Side-chain changes in a minibinder against inclusion body protein

The starting design, a 67-residue minibinder, laid a sheet of strands against its target, inclusion body protein. Hydrophobic side chains filled the middle of the interface, with polar contacts around them. All structures and outcomes described here were computed predictions, not laboratory measurements.

Target sequence: MNVKSSNSITDVIIVIDTDTLINDFKDVDVSKDKDTPTGVSHKYSYMVVRDSLAIHGNGGADLNIKSHVGDVVRIAGVSASDNFDSSVLIYNLKQYGGEEVFSNPHFKKYTRSSMMPKKDKMFPVGYEDQDYWFMLVDITGKGTENYGICFAVYNRPQNGEQSLFGYFYWDPTITVVN

Starting binder sequence: GEPIRVTYAGIDWITTREVRRGDNTLLIFKPIDPRYELYLLILLIRRKPDGSLKVFTFYYPPTPEDR

Co-folded model of the target and the binder:
């Protein structure tokens, strides 16, 4: 029996090595269509959860997590520069096979007052509204699924604003056990 | 590898994972003090061609609440 107070939120942080990806693909005709992303090897992505939730594969391409049916997973993508230079947006999870472990993903964006150091003076800190966004799924079952994780990369040319570099995906397996 | 201990944001951390890919090393930490058990620290360390290291730090205090 799952009571409402026992459900938890698991944050999955996906670090994308955008510098290496952009360099490797700068002379390649990469997808500009979010529905047909360019497939990439697993070497550009690191999937990370806090240690207490990782059973196997933390920081890797295939992830084995401890979770319960009814828990919520929040998925956030980040470039190596914390989205400052190049940016990453996780925009879809496509199921290709296996047990149904996650619900269909949906996007959520939140605005919260959060700590922000002031310009040129770290303390006392300020508090300003900041936007946060995630791809959310519910855990609907235990088992292993093969997903295509789709992400957009935006690049900042010298002296410019960010623009779309391309749409990409890789296909991890994700295993949920309890 | 041997566990690595660091202090960051006033919290003492110890590695739980090391993932090496080419010139990158990703280190995943947990806090030593259980008061901070919901916090996460990740370092991505890249060795540059000149032998120097660039360190990318990802620090996550407890995440925003549901909604």
């Amino acid at each position: 029996m799952n009571v409402k107070s026992s459900n938890s939120i698991t944050d999955v942080i996906i670090v994308i090595d955008t510098d290496t990806l952009i360099n490797d693909f700068k002379d390649v005709d990469v997808s500009k269509d979010k529905d047909t992303p360019t497939g990439v090897s697993h070497k550009y992505s690191y999937m990370v959860v806090r240690d207490s939730l990782a059973i196997h594969g933390n920081g890797g391409a295939d992830l084995n997590i401890k979770s319960h049916v009814g828990d919520v997973v929040r998925i956030a993508g980040v470039s190596a520069s914390d989205n400052f230079d190049s940016s990453v947006l996780i925009y879809n999870l496509k199921q290709y096979g296996g047990e149904e472990v996650f619900s269909n993903p949906h996007f959520k964006k939140y605005t919260r007052s959060s700590m922000m150091p002031k310009k040129d003076k770290m303390f006392p800190v300020g508090y300003e509204d900041q936007d946060y966004w995630f791809m959310l799924v519910d855990i609907t079952g235990k088992g292993t699924e093969n997903y295509g994780i789709c992400f957009a990369v935006y690049n900042r040319p010298q002296n410019g604003e960010q623009s779309l570099f391309g749409y990409f995906y890789w296909d991890p397996t994700i295993t949920v056990v309890n | 590898g041997e566990p690595i201990r660091v202090t960051y944001a006033g919290i003492d951390w110890i590695t739980t994972r090391e993932v090496r890919r080419g010139d990158n090393t990703l280190l995943i930490f947990k806090p030593i003090d259980p008061r901070y058990e919901l916090y996460l620290l990740i370092l991505l360390i890249r060795r540059k061609p000149d032998g120097s290291l660039k360190v990318f730090t990802f620090y996550y205090p407890p995440t925003p609440e549901d909604r």

Binder strands 3 to 5 covered target Ile13, Val15, Tyr46, Val48 and Ala80. Binder Arg21 reached the target backbone, and binder Arg46 formed salt bridges with target Asp17 and Asp19. Each mutant of the binder was made from, and compared with, the best design so far, called the working design.

The change p.Leu44Phe was predicted to stabilize the complex. On strand 4, leucine had touched only target Tyr46, whereas phenylalanine also reached Val15, Asp17 and Ala80. The larger ring probably filled spare room. This mutant became the working design.

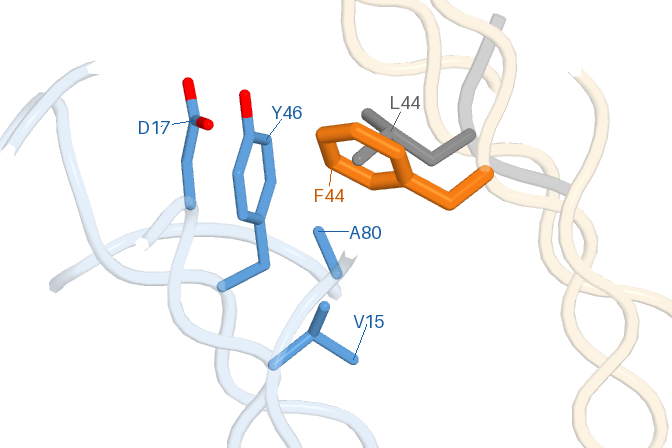
The p.Leu44Phe site, with the old side chain gray, the new one orange, and target Val15, Asp17, Tyr46 and Ala80 blue. These views use one predicted model apiece and draw its polar contacts as dashes; the description keeps to bonds found in a majority of the models.

For p.Arg21Ser + p.Ile28Asn, predicted binding was sharply down, and no reliable pose emerged. Binder Arg21, on strand 2, had hydrogen-bonded to the backbone of target His42, Lys43 and Ser45, while binder Ile28, on strand 3, had rested on target Val48 and Asn58. Lost reach, lost hydrophobic surface or both could have been responsible.

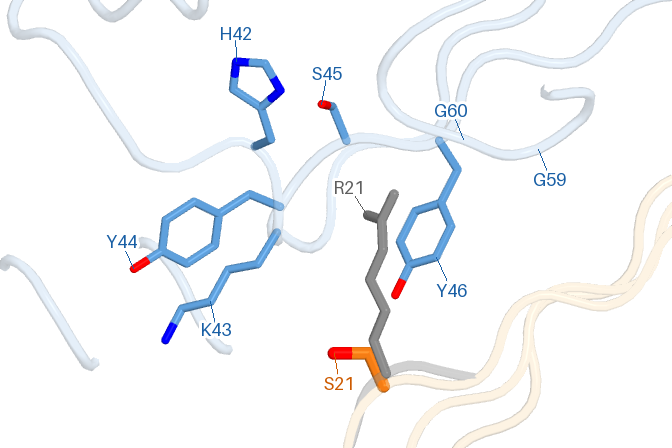
The p.Arg21Ser change laid onto the earlier pose, near target His42, Lys43, Ser45 and Tyr46.

Following p.Ile28Arg + p.Phe44Tyr + p.Arg46Asn + p.Thr63Ile, the binder was expected to bind far more weakly. It could not be placed with confidence. The changes put charge by target Val48, added a hydroxyl near Tyr46, and removed the side-chain partners of target Asp19 and Arg74, so no single cause stood out.

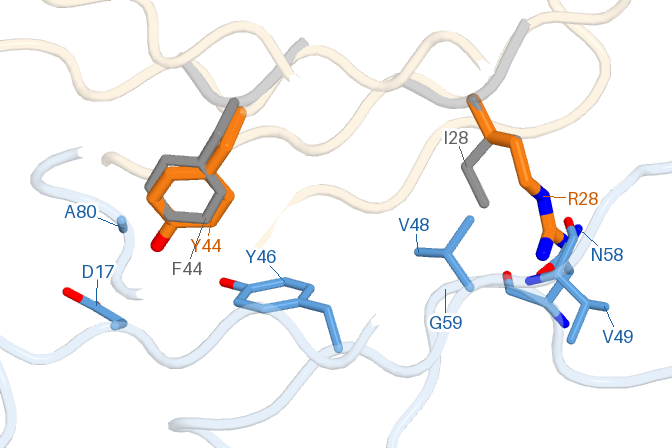
The p.Phe44Tyr and p.Ile28Arg changes laid onto the earlier pose, near target Tyr46, Val48 and Asn58.

When modelled, p.Lys30Asn + p.Glu37Lys + p.Pro62Glu + p.Asp66Glu appeared to impair binding severely. Binder position 30 lost its contact with target Asp51, although binder Glu66 gained a backbone hydrogen bond to target Tyr110. Positions 37 and 62 stayed peripheral. Removing a lysine beside an acid, or a loop-stiffening proline, may have contributed.

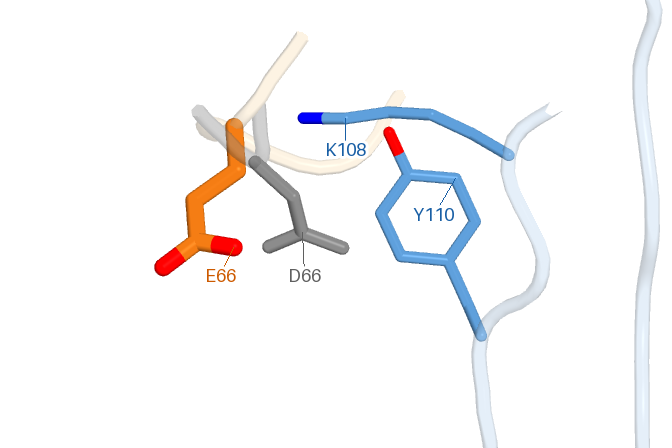
The p.Asp66Glu site with target Lys108 and Tyr110.

The binder was changed by p.Leu40Val + p.Phe56Tyr, and predicted binding was impaired. On strand 4, the shorter Val40 gave up target Val48 and Val49 for Arg50. On strand 5, Tyr56 kept target Ala80 and Ser81 but lost Asp82. Thinner hydrophobic packing was a plausible cause, though neither change was isolated.

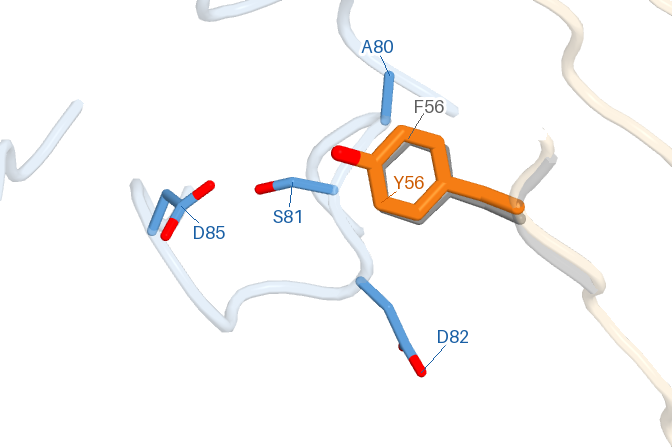
The p.Phe56Tyr site with target Ala80, Ser81 and Asp82.

The p.Leu40Trp mutant had much weaker computed binding than the working design. Tryptophan kept target Val48 and Val49 and added Asp11, Ile13 and Arg50, but binder Leu26 and Ile42 lost hydrophobic contacts. The bulky ring may have lifted the sheet, gaining contacts at its neighbours' expense.

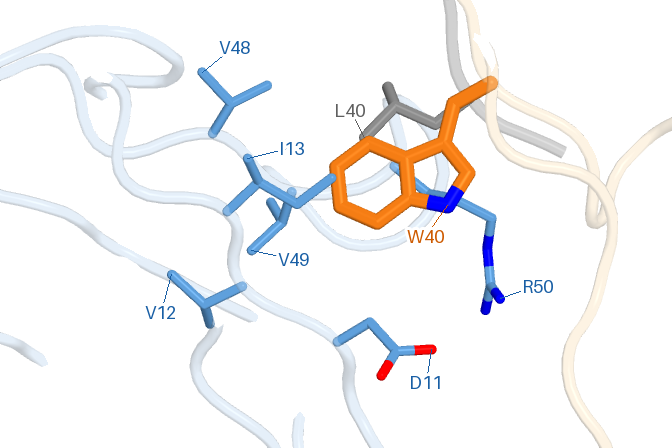
The p.Leu40Trp site with target Asp11, Ile13, Val48, Val49 and Arg50.

The predicted outcome of p.Thr16Tyr + p.Tyr39Gln was a greatly destabilized complex. On strand 2, Tyr16 retained the hydrogen bond to target Asp51 and added Asn58, while binder loop position 39 lost a faint contact with target Arg50. Binder Leu26 left target Val15 and Val48, suggesting disturbed central packing.

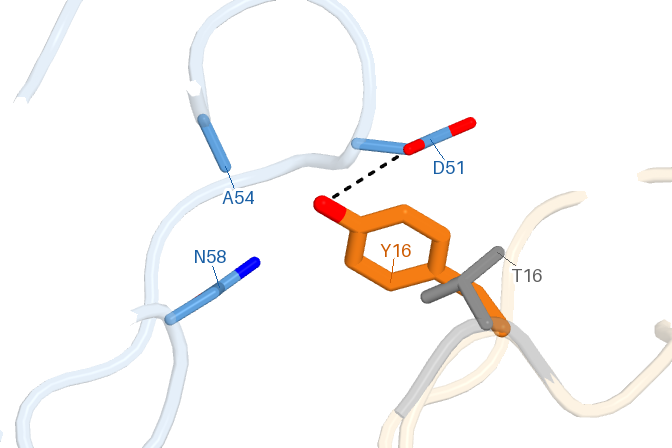
The p.Thr16Tyr site with target Asp51, Ala54 and Asn58.

For p.Leu26Phe + p.Arg67Lys, modelled binding fell steeply, leaving no dependable pose. Binder Leu26 had nestled among target Val15, Tyr46 and Val48, whereas the binder's terminal Arg67 only grazed target Lys108. Crowding at position 26 was therefore the likelier explanation.

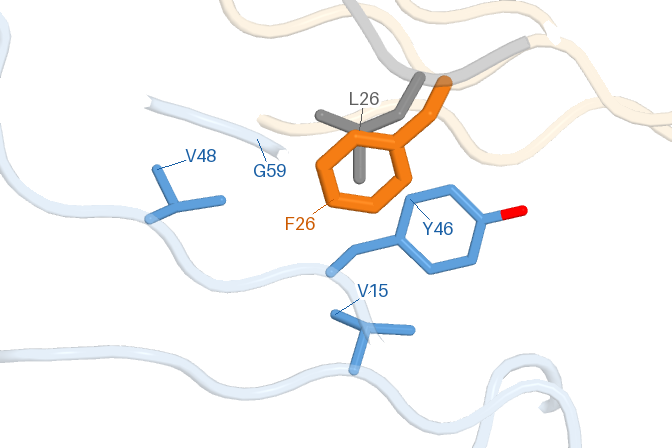
The p.Leu26Phe site with target Val15, Tyr46 and Val48.

Following p.Arg21Glu, the binder was predicted to bind more weakly. Glutamate still lay against target Lys43 and Tyr46, but the hydrogen bonds to the target backbone vanished. Arginine can donate to backbone carbonyls and a carboxylate cannot, which probably explained the loss.

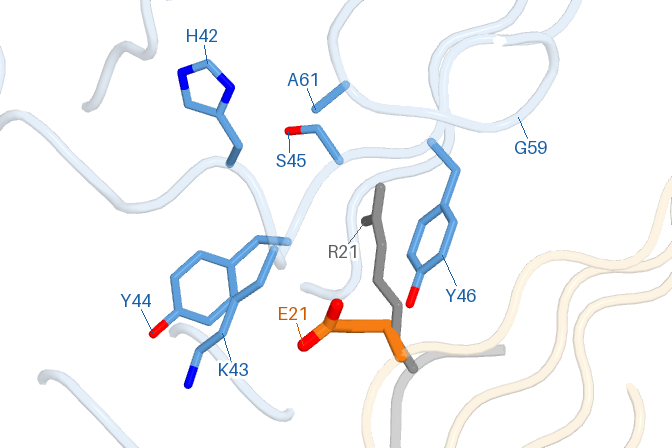
The p.Arg21Glu site with target His42, Lys43, Ser45 and Tyr46.

In the model, p.Arg17Glu + p.Leu43Phe + p.Val55Ile + p.Thr63Ser left binding essentially unaffected. Binder position 17 exchanged a hydrogen bond to the backbone of target Asn58 for simple packing. Binder Ser63 preserved the hydroxyl and the bond to target Arg74, and positions 43 and 55 remained off the interface. The mutant was not kept.

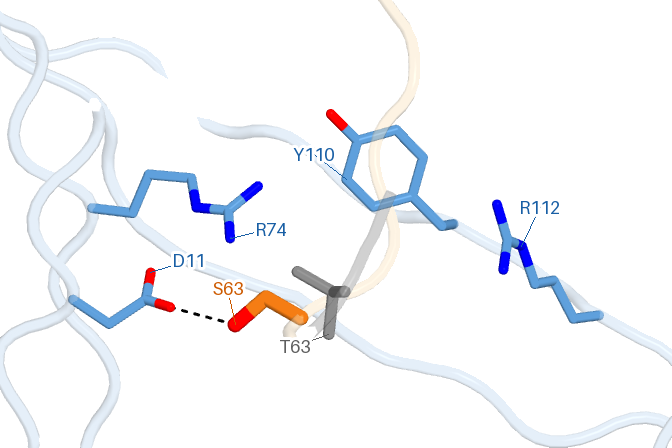
The p.Thr63Ser site with target Asp11 and Arg74.

The binder was changed by p.Arg17Glu + p.Pro49Asp, and predicted binding was enhanced. Binder Glu17 merely brushed target Asn58, losing arginine's hydrogen bond, and binder loop position 49 made no lasting contact before or after. The contacts did not explain the gain. Both changes entered the working design.

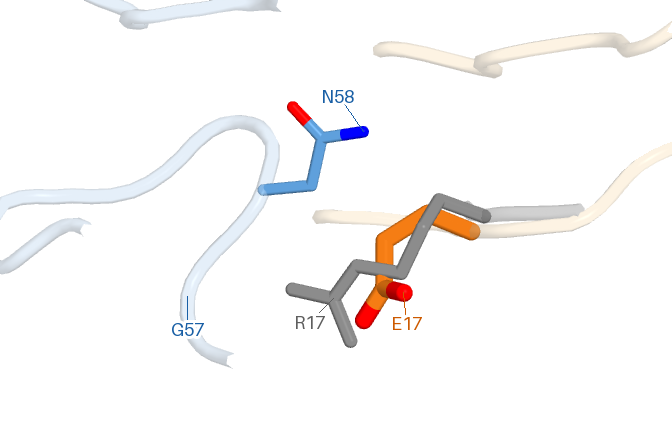
The p.Arg17Glu site with target Gly57 and Asn58.

The p.Glu17Arg + p.Phe44Leu + p.Lys48Glu + p.Tyr60Phe mutant had far weaker expected binding than the working design. Binder Arg17 regained its bond to target Asn58, and binder Phe60 stayed on target Ile13. However, binder Leu44 lost target Val15 and Asp17, and charge reversal at position 48 broke a salt bridge with target Asp82. Either loss may have mattered.

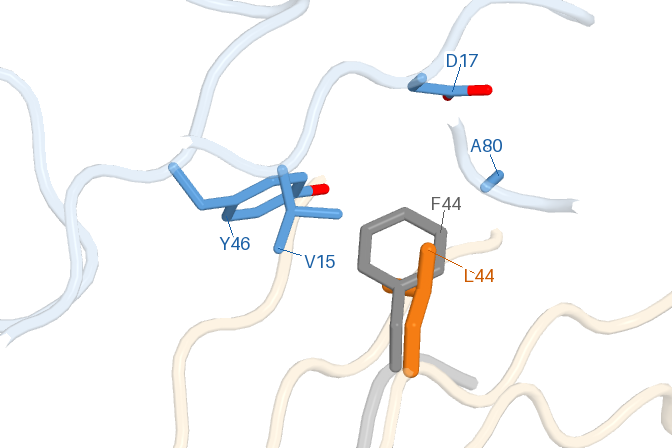
The p.Phe44Leu site with target Val15, Asp17, Tyr46 and Ala80.

The computed outcome of p.Phe44Leu + p.Lys48Glu + p.Thr57Ile + p.Tyr60Phe was a complex of about unchanged stability. Binder position 44 again lost packing and position 48 its salt bridge, so those losses alone could not account for the preceding drop. This mutant differed from that one in having Glu17 and the non-contacting Ile57, and the contacts left the difference unexplained. It was not adopted.

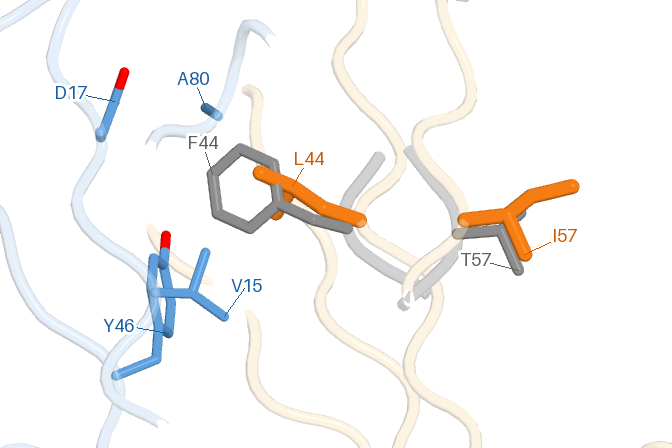
The p.Phe44Leu and p.Thr57Ile sites with target Val15, Asp17, Tyr46 and Ala80.

For p.Asn24His, predicted binding was markedly down. Histidine, on strand 3, kept the hydrogen bond to target Asp17 and added Thr20. Yet binder Leu26 lost target Val48, binder Phe44 lost target Val15, and binder Arg46 lost a bond to the backbone of target Ala80. The larger side chain apparently unsettled its neighbours.

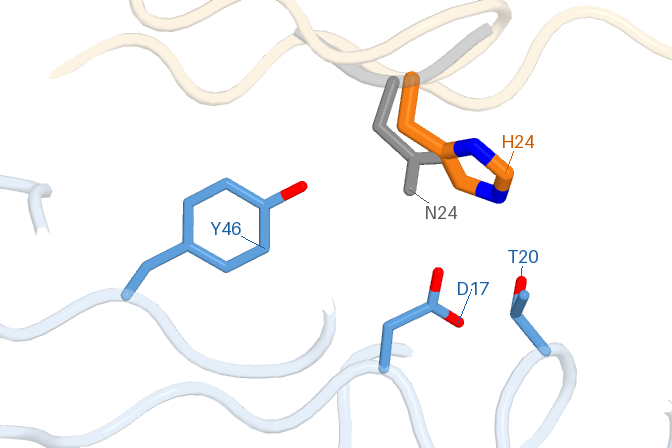
The p.Asn24His site with target Asp17, Thr20 and Tyr46.

Following p.Phe56Tyr + p.Tyr60Phe + p.Thr63Ser + p.Glu65Asp, the binder was expected to bind more strongly. Its Tyr56 added target Asp82 to Ala80 and Ser81, while its Phe60 remained on target Ile13. In the binder's tail, Ser63 moved its hydrogen bond from target Arg74 to Asp11, Asp65 skimmed Arg74, and the backbone of Asp66 bonded to that arginine. A better-seated tail may have helped, but no change could be credited alone. All were carried forward.

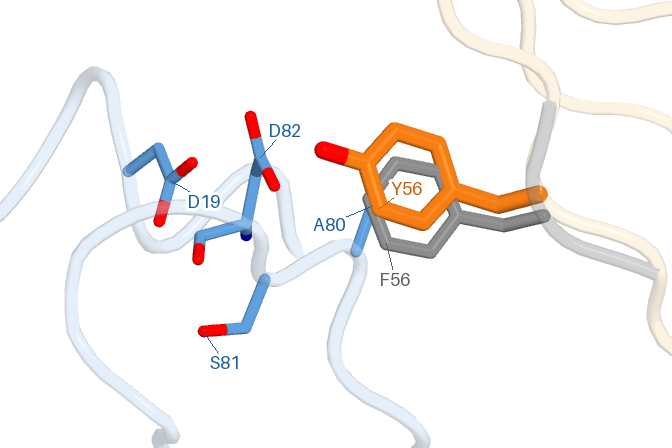
The p.Phe56Tyr site with target Asp19, Ala80, Ser81 and Asp82.

When modelled, p.Tyr39Phe appeared to impair binding. Neither residue at this binder loop position touched the target consistently, so the contacts offered no reason why the hydroxyl mattered.

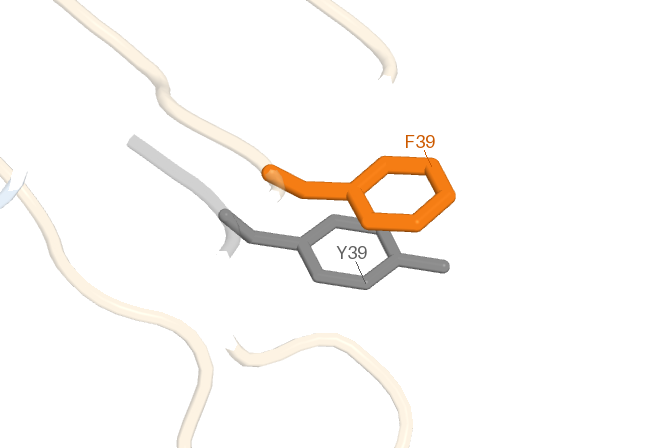
The p.Tyr39Phe site, with no target residue near enough to draw.

The binder was changed by p.Lys54Arg + p.Tyr56Arg + p.Phe60Leu + p.Asp65Ala, and a large predicted impairment followed. Binder Arg54 gained a salt bridge with target Asp19, but Arg56 lost target Ala80 and Asp82. Binder Leu60 still met target Ile13, while Ala65 lost its light contacts. The new ion pair may not have offset the loss of aromatic packing on strand 5.

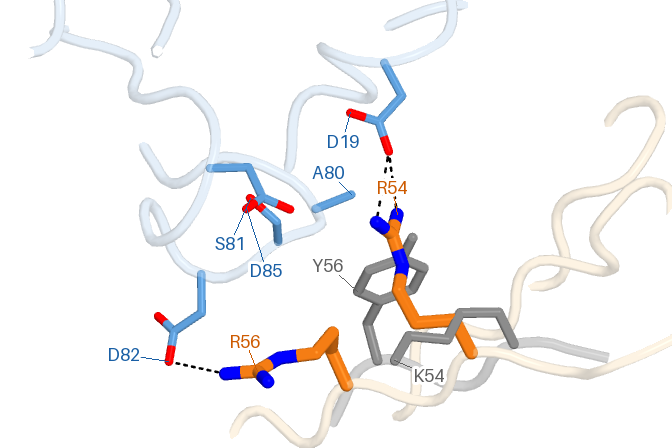
The p.Tyr56Arg and p.Lys54Arg sites with target Asp19, Ala80, Ser81 and Asp82.

The best design overall carried p.Arg17Glu + p.Leu44Phe + p.Pro49Asp + p.Phe56Tyr + p.Tyr60Phe + p.Thr63Ser + p.Glu65Asp. Its interface was confidently modelled, and its predicted binding was far better than that of the starting design.

Final binder sequence: GEPIRVTYAGIDWITTEEVRRGDNTLLIFKPIDPRYELYLLILFIRRKDDGSLKVYTFYFPPSPDDR

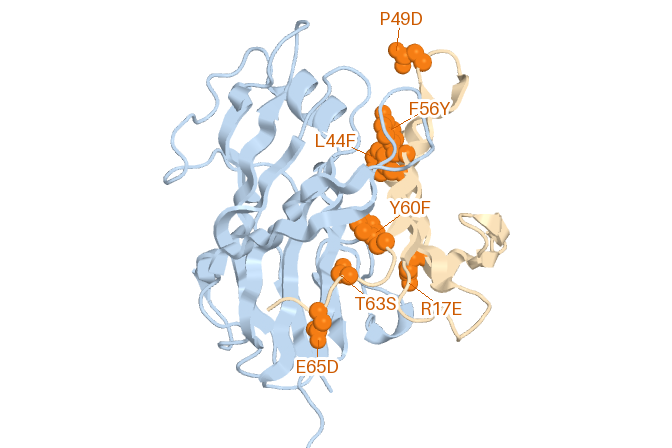
The final complex, with the target pale blue, the binder pale orange, and side chains that differ from the start as orange spheres.

The predictions favored a closely fitted hydrophobic face over target Ile13, Val15, Tyr46, Val48 and Ala80. On the binder, this meant medium aliphatic side chains at positions 26, 28, 40 and 42 and aromatic rings at 44, 56, 58 and 60, although leucine at 44 was tolerated in one combination. Around that face, they favored binder Arg21 as a donor to the target backbone, a compact Asn24, Arg46 opposite target Asp17 and Asp19, and tyrosine at binder position 39. Acids at binder positions 17 and 49, and shorter polar residues at 63 and 65, were favored only as parts of groups. The predictions argued against an acid at binder position 21 and extra bulk at 24, 40 and probably 26, and against new contacts won at the cost of central packing.